Q: What chemical problem does this site on the bacterial sulfur carrier protein ThiS pose for an antibody?

A: It mixes greasy side chains with acidic ones and exposed backbone. A binder has to cover the nonpolar surface while leaving the polar groups either water or a partner. All structures and outcomes here are computed rather than measured.

Q: These are the starting sequences.

Target: MNITVNGESKELEESVTVATLMDQLGYTGNIGAVAVNMSFIPSDKYRETVLKEGDEVEILAPVCGG

Antibody Fv: VH: QVQLVQSGAEVRKPGASVKVSCKASGDISTYRLFSWVRQAPGQGLEWMGSILLVNGFAAYAQKFQGRVTITADESTSTAYMELSSLRSEDTAIYYCARGGDYPNVFDSWGKGTLVTVSS VL: DIQMTQSPSTLSASIGDRVTITCRASEGIRNRLAWYQQKPGKAPKLLIYKASSLESGAPSRFSGSGSGTDFTLTISSLQPDDFATYYCQQYGLRSSTFGGGTKLEIK

Predicted complex (target, then binder):
Amino acid sequence: MNITVNGESKELEESVTVATLMDQLGYTGNIGAVAVNMSFIPSDKYRETVLKEGDEVEILAPVCGG
Amino acid sequence: QVQLVQSGAEVRKPGASVKVSCKASGDISTYRLFSWVRQAPGQGLEWMGSILLVNGFAAYAQKFQGRVTITADESTSTAYMELSSLRSEDTAIYYCARGGDYPNVFDSWGKGTLVTVSS
Amino acid sequence: DIQMTQSPSTLSASIGDRVTITCRASEGIRNRLAWYQQKPGKAPKLLIYKASSLESGAPSRFSGSGSGTDFTLTISSLQPDDFATYYCQQYGLRSSTFGGGTKLEIK
Repeated sequence: MNITVNGESKELEESVTVATLMDQLGYTGNIGAVAVNMSFIPSDKYRETVLKEGDEVEILAPVCGG
Repeated sequence: QVQLVQSGAEVRKPGASVKVSCKASGDISTYRLFSWVRQAPGQGLEWMGSILLVNGFAAYAQKFQGRVTITADESTSTAYMELSSLRSEDTAIYYCARGGDYPNVFDSWGKGTLVTVSS
Repeated sequence: DIQMTQSPSTLSASIGDRVTITCRASEGIRNRLAWYQQKPGKAPKLLIYKASSLESGAPSRFSGSGSGTDFTLTISSLQPDDFATYYCQQYGLRSSTFGGGTKLEIK
């Protein structure tokens, strides 16, 4: 499936969660904010929020190892 | 209900810097993204940038990148905006604003801080 | 950054008129559009978010429509309190842009 992350297209496997996306992009162990289709996703909902085709994701957070 | 209290009016000469504060009170328990929006006399609204109060990470409008620094103090629920290398066209009212569940949808605004840049 | 083009810049109308203000985005923004009302000497006031959702406490004579790049704000029957400047805004977590504004004046 294809989504956008911070304005850039990303191709993902089906049924990827926000939690899995954050891990794949290197966002670990840090506090930040995520919006899906411009609604805030609370961090305790990352694991249950499944991304869909065409979702727009914005992340404002530090990247691990940076 | 969130209340946003801004620091007082400022006068500066060209080339100087100015720092404006915005203190939030009331129900701020969720989504603490604070934003700065300016308005020059007789002109429209201009988003300058936003900051997450909890971690101090900021995003900036391209026009202001390199001249604006937005910071925060979570313990006092206060955001700051510093604009450097001031020019006369930076004379404006500087608002802080925030929203609820939708990033940068501004349902709460400060009263504004007038910054005047003159020789 | 996304550019927001708002028209007209000034609009004269009479009490009771139906008024329409338009806003165009330089690229598709889906429904990420808000409308604000501002009176002289006051901070802006949120009217509409998500292109068509009316903010709590905003009068029901205000409505928004559109998606993608073309958006409208409509006042179904203009009241004295509605003479103000109106701004559209595209919004997001990492960026936001306002339109140039529409000053709505009494005819």

How do they meet?

A: Numbering runs sequentially along each chain; binder residues carry VH or VL, and unprefixed residues are the target's. The VH loops gather around Phe40 and Leu60, while VL covers Met38, pairs arginines with Glu56 and hydrogen-bonds to the backbone of Glu58 and Ile59. Each step is compared with the incumbent, the best design so far.

Q: What comes of phenylalanine in place of VH Tyr31, with serine in place of VL Gly92?

A: The pair is predicted to be harmless but no help, so the incumbent stays. The serine hydrogen-bonds to Glu58, which glycine only grazes. VH Phe31 loses the tyrosine's contact with Phe40, though VH Arg32 picks up that ring, and VH Asn55 loses its bond to the Ile31 backbone. Gains and losses may cancel.

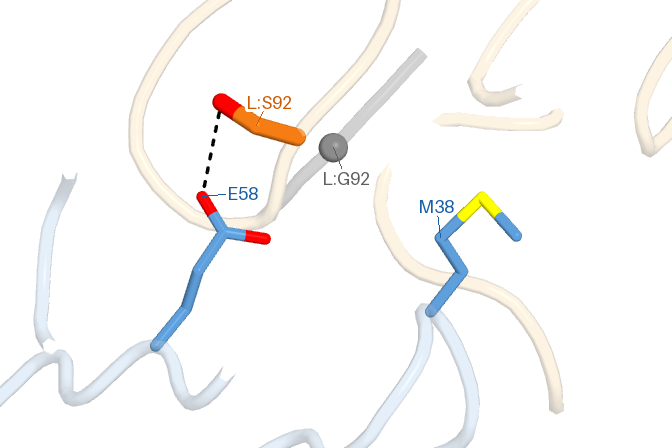
Serine (orange) in place of VL Gly92 (gray), with target residues Met38 and Glu58 in blue. Here and below, any dashes link polar atoms that lie close in one sampled model; the text goes by what most predictions agree on, which may be fewer bonds.

Q: And threonine in place of VH Tyr31, with phenylalanine in place of VH Leu52?

A: Predicted affinity decreases, and neither swap is kept. The tyrosine lies against Phe40, and the leucine, in CDR-H2, against Gly32, Ala33 and Leu60. The variant cannot be placed reliably on the target, so there are no new contacts to explain the loss.

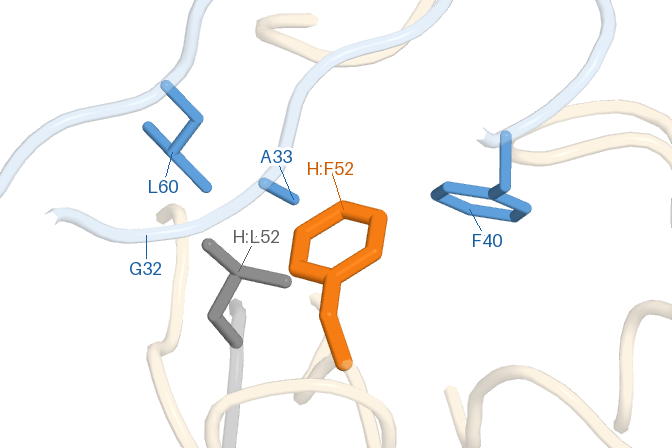
Phenylalanine in place of VH Leu52, with Gly32, Ala33, Phe40 and Leu60.

Q: What about isoleucine in place of VH Phe57 and leucine in place of VL Tyr91?

A: Predicted affinity increases greatly, and this becomes the incumbent. The isoleucine keeps the ring's contacts with Leu60, Ala61 and Pro62 and adds Gly32, while VH Leu52 trades Leu60 for Phe40. VL Leu91 still meets Met38, now joined by VH Tyr102 and VL Lys50. Smaller branched side chains may let the loops settle closer, though the credit belongs to the pair.

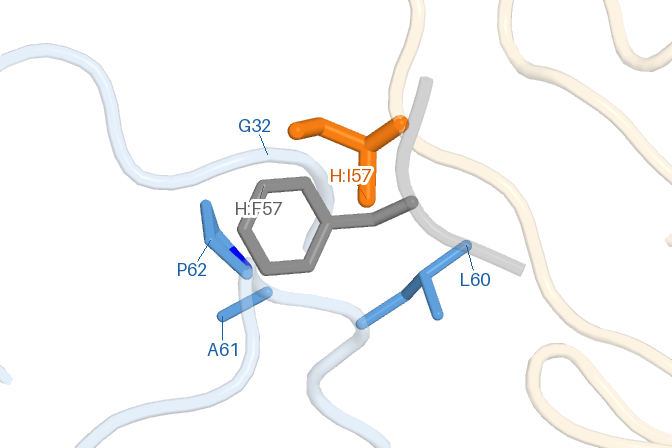
Isoleucine in place of VH Phe57, with Gly32, Leu60, Ala61 and Pro62.

Q: How does leucine in place of VH Asp101 fare, with phenylalanine in place of VL Leu93?

A: Together they are predicted to be harmful, and both are dropped. VH Leu101, in CDR-H3, preserves the backbone-to-backbone hydrogen bond with Phe40 and adds contact with Ser39. VL Phe93, in CDR-L3, retains most of the leucine's broad footprint, but both it and VL Arg94 lose their packing on Ile59. A rigid ring may fit these strands less closely.

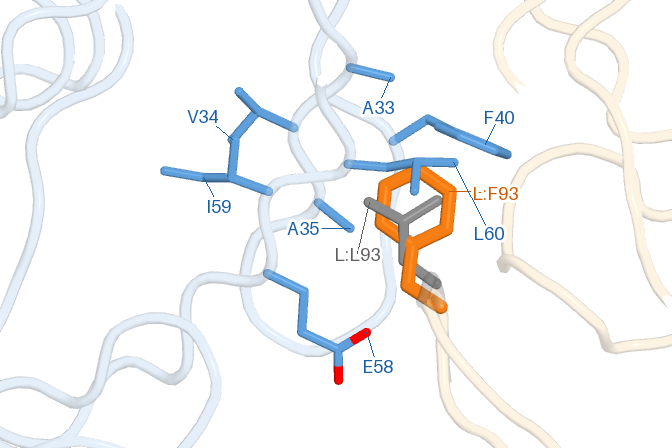
Phenylalanine in place of VL Leu93, with Ala33, Val34, Ala35, Phe40, Glu58, Ile59 and Leu60.

Q: Suppose the step is alanine in place of VH Ile57 and tyrosine in place of VL Arg30?

A: Predicted affinity decreases, leaving the incumbent unchanged. Alanine still touches Leu60, Ala61 and Pro62 but no longer reaches Gly32. The tyrosine hydrogen-bonds to Glu56, yet gives up the arginine's bonds to Thr4 and the Gly54 backbone. Either the thinner packing or the lost polar reach could be responsible.

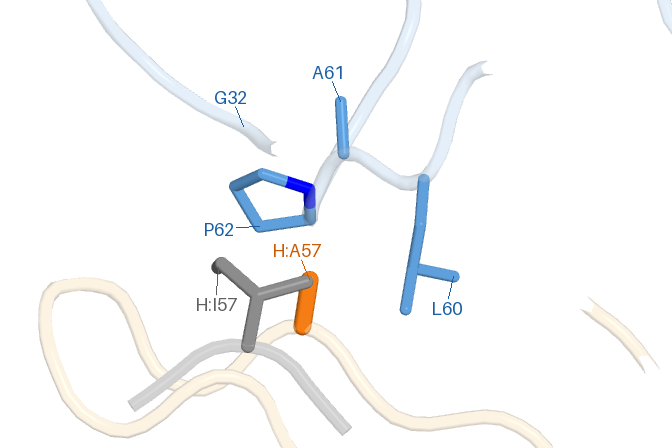
Alanine in place of VH Ile57, with Gly32, Leu60, Ala61 and Pro62.

Q: What follows from phenylalanine in place of VH Leu52 and glutamate in place of VL Arg94?

A: A large decrease in predicted affinity rules out this pair. VH Phe52 touches Ala33 and Phe40 just as leucine does, although VH Leu33 loses Phe40. The arginine lies along Asn6, Ile59 and Leu60, which glutamate hardly reaches. A shorter, negative side chain plausibly suits this spot poorly, with Glu58 nearby.

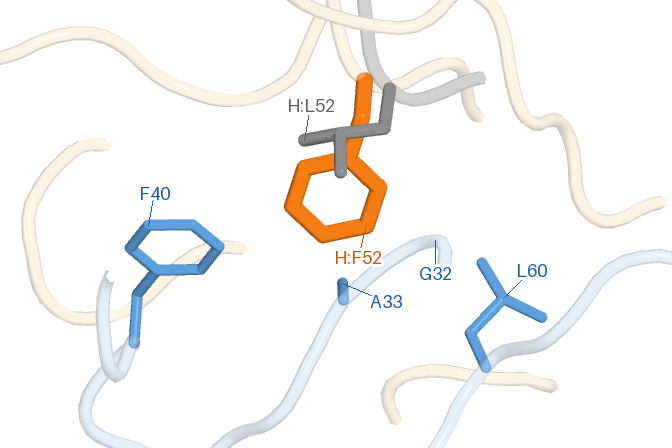
Phenylalanine in place of VH Leu52, with Gly32, Ala33, Phe40 and Leu60.

Q: What if phenylalanine returns in place of VH Ile57, alongside leucine in place of VH Asp101?

A: That is predicted to be harmful, so the incumbent stands. The ring misses Gly32, VH Leu52 shifts from Phe40 back to Leu60, and VH Tyr102 leaves Met38, undoing several earlier gains. This fits a preference for isoleucine, but VH Leu101 may contribute to the loss despite keeping the backbone bond to Phe40.

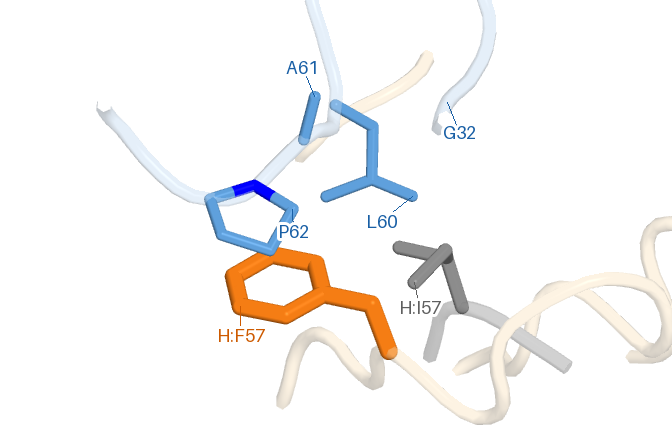
Phenylalanine in place of VH Ile57, with Gly32, Leu60, Ala61 and Pro62.

Q: And within CDR-L3, valine in place of VL Leu91 plus phenylalanine in place of VL Leu93?

A: Predicted affinity decreases sharply, and both leucines stay. Valine still touches Met38, but VH Pro103 no longer does. Once more, VL Phe93 and VL Arg94 lose their packing on Ile59. That recurrence suggests the ring disturbs the fit along this strand, and the shorter valine may also cover the methionine less well.

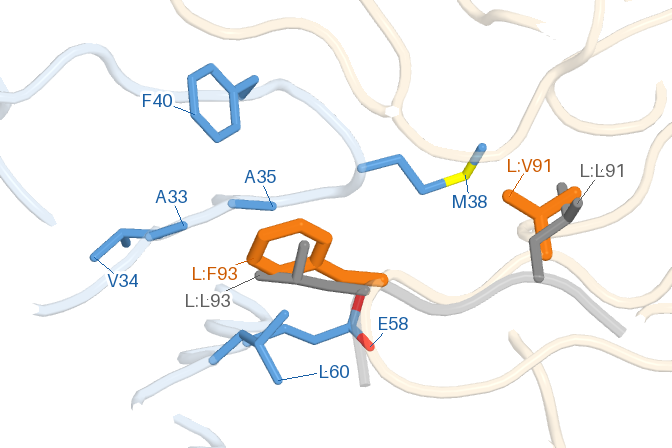
Phenylalanine in place of VL Leu93 and valine in place of VL Leu91, with Ala33, Val34, Ala35, Met38, Phe40, Glu58 and Leu60.

Q: What does phenylalanine do in place of both VH Leu33 and VL Leu91?

A: The combination is predicted to be helpful and becomes the incumbent. VH Phe33, in CDR-H1, keeps Phe40 and extends to Leu60. VL Phe91 stays on Met38, which VL Asn31 now touches too, although VH Pro103 leaves it and VH Leu52 leaves Ala33. Aromatic rings pack well against other rings and methionine sulfur, so either swap could help. Since VL Tyr91 was also aromatic, a ring alone may not be the whole explanation.

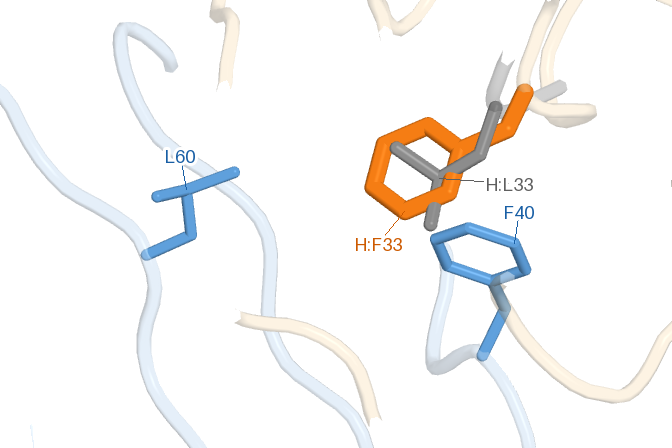
Phenylalanine in place of VH Leu33, with Phe40 and Leu60.

Q: How about arginine in place of VH Pro103 and histidine in place of VL Arg94?

A: The step is predicted to be very harmful and is discarded. It removes a proline resting on Phe40 and an arginine that touches Asn6 and Ile59 and bonds to the latter's backbone. Proline may also brace its loop, but with no dependable model of the new complex, the cause stays open.

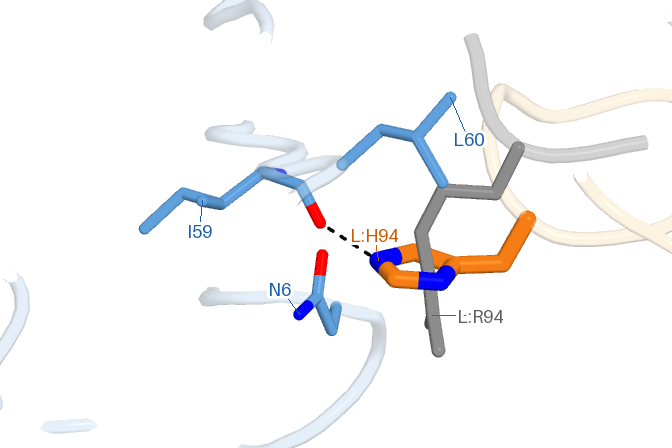
Histidine in place of VL Arg94, with Asn6, Ile59 and Leu60.

Q: What happens with proline in place of VH Leu53 and serine in place of VL Gly92?

A: Predicted affinity increases, and both swaps enter the incumbent. The contacts do not explain it: VH position 53 has no lasting contact with the target before or after, and the serine, like glycine, only brushes Glu58. Both swaps restrict backbone freedom, which might steady the loops.

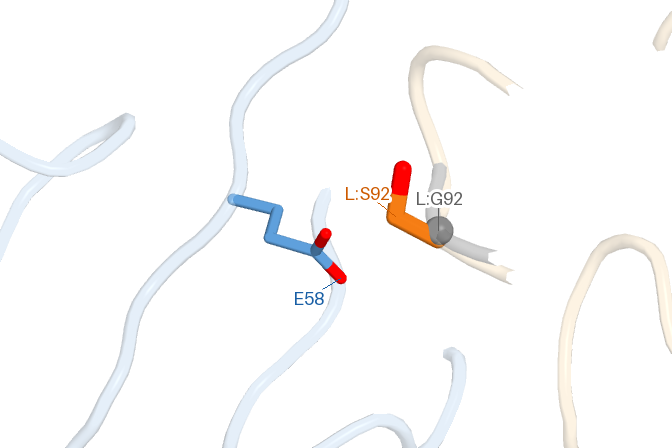
Serine in place of VL Gly92, with Glu58.

Q: And phenylalanine in place of VH Asp101, with aspartate in place of VL Phe91?

A: Here predicted affinity decreases, so neither is retained. VH Phe101 keeps the backbone bond to Phe40 without adding any packing. VL Asp91 scarcely reaches Met38, VL Asn31 loses it, and VL Arg30 exchanges its Glu56 salt bridge for bonds to Thr4 and the Gly54 backbone. A small charged group is probably poor cover for methionine.

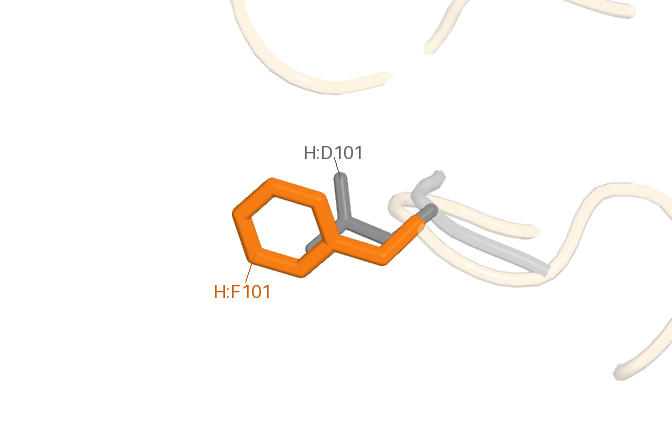
Phenylalanine in place of VH Asp101, with no target residue near enough to be drawn.

Q: What about isoleucine in place of VH Ala59 and tryptophan in place of VL Arg94?

A: Predicted affinity decreases steeply, and the incumbent holds. The isoleucine touches Leu60, as alanine does. Tryptophan meets Asn6 and Glu58 but forfeits Ile59, Leu60 and the hydrogen bond to the Ile59 backbone. Glutamate, histidine and tryptophan here each accompany a large loss, suggesting that arginine's long reach matters, though each comes with another swap.

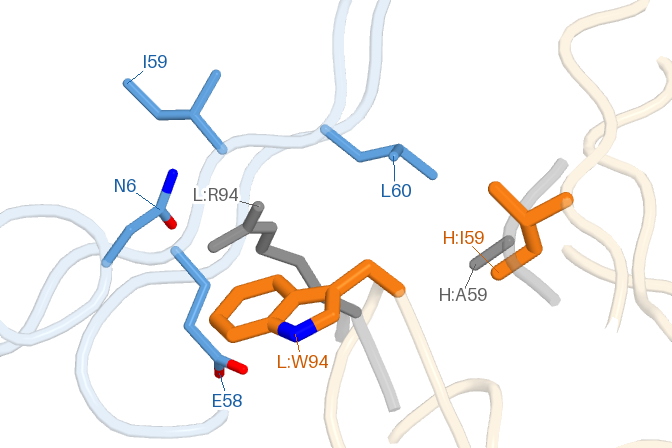
Tryptophan in place of VL Arg94 and isoleucine in place of VH Ala59, with Asn6, Glu58, Ile59 and Leu60.

Q: How do phenylalanine in place of VH Asn55 and asparagine in place of VL Arg32 turn out?

A: They are predicted to be strongly harmful and are not carried forward. The ring lies against Asn30, Ile31 and Gly32 but cannot replace the asparagine's hydrogen bonds to the Asn30 and Gly32 backbone. VL Asn32, in CDR-L1, keeps Met38 but offers Glu56 a neutral hydrogen bond instead of a salt bridge. Both polar groups seem less well served.

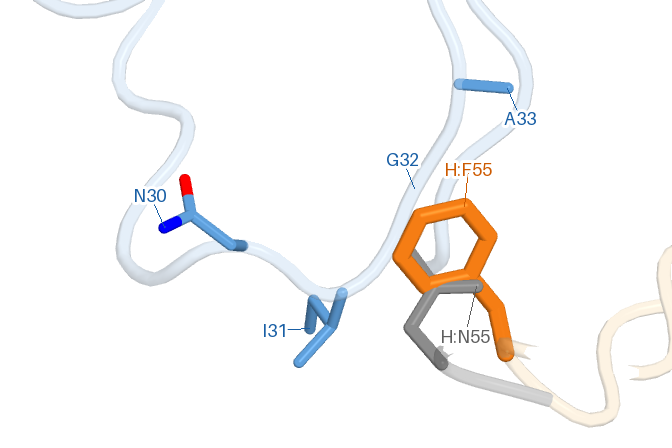
Phenylalanine in place of VH Asn55, with Asn30, Ile31, Gly32 and Ala33.

Q: And leucine in place of both VH Phe33 and VH Asp101?

A: Predicted affinity decreases, and the swaps are set aside. VH Leu33 fails to hold the ring's contact with Phe40. VH Leu101 keeps its backbone bond and touches Ser39, while VH Tyr102 loses Ser39 and VL Ser92 bonds to Glu58. Weaker cover of Phe40 is a plausible cause, but every step replacing VH Asp101 also loses ground.

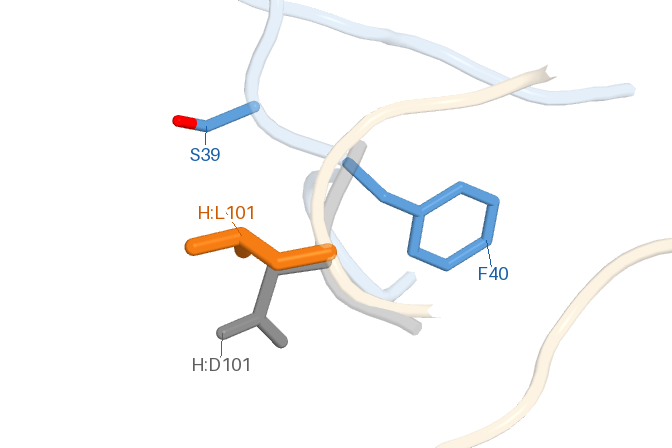
Leucine in place of VH Asp101, with Ser39 and Phe40.

Q: Which design is best overall?

A: The one carrying VH Phe33, VH Pro53, VH Ile57, VL Phe91 and VL Ser92. Its predicted affinity is far above the start's, and its interface is modelled with confidence.

Final Fv: VH: QVQLVQSGAEVRKPGASVKVSCKASGDISTYRFFSWVRQAPGQGLEWMGSILPVNGIAAYAQKFQGRVTITADESTSTAYMELSSLRSEDTAIYYCARGGDYPNVFDSWGKGTLVTVSS VL: DIQMTQSPSTLSASIGDRVTITCRASEGIRNRLAWYQQKPGKAPKLLIYKASSLESGAPSRFSGSGSGTDFTLTISSLQPDDFATYYCQQFSLRSSTFGGGTKLEIK

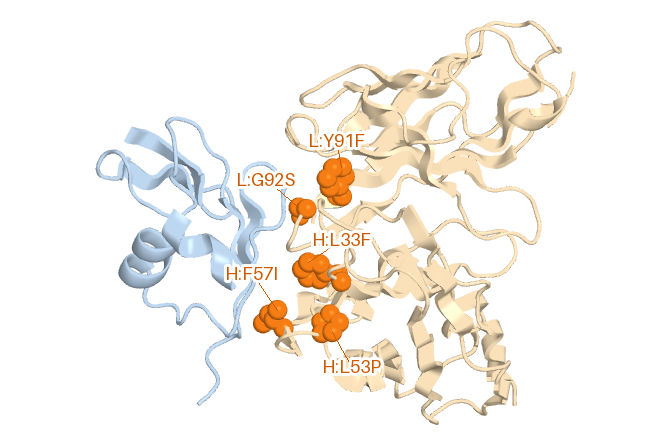
The final complex, with the target pale blue, the binder pale orange and side chains that differ from the start as orange spheres.

Q: So what does this target want from a binder?

A: The predictions favor fitted nonpolar packing: VH Phe33, VH Leu52 and VH Pro103 around Phe40, branched VH Ile57 across Gly32 and Leu60 to Pro62, VL Phe91 on Met38, and VL Leu93 along the strands. They also favor polar partners: VH Asn55 for the Asn30 and Gly32 backbone, VL Arg94 for the Ile59 backbone, and VL Arg30 and VL Arg32 for Glu56. VH Asp101 bonds to Phe40 through its backbone, yet greasy replacements bring no predicted gain.

They disfavor rings at VH positions 52 and 55 or VL position 93, small or charged side chains at VL position 91, and giving up those arginines. Because the swaps come in pairs, each preference is an inference.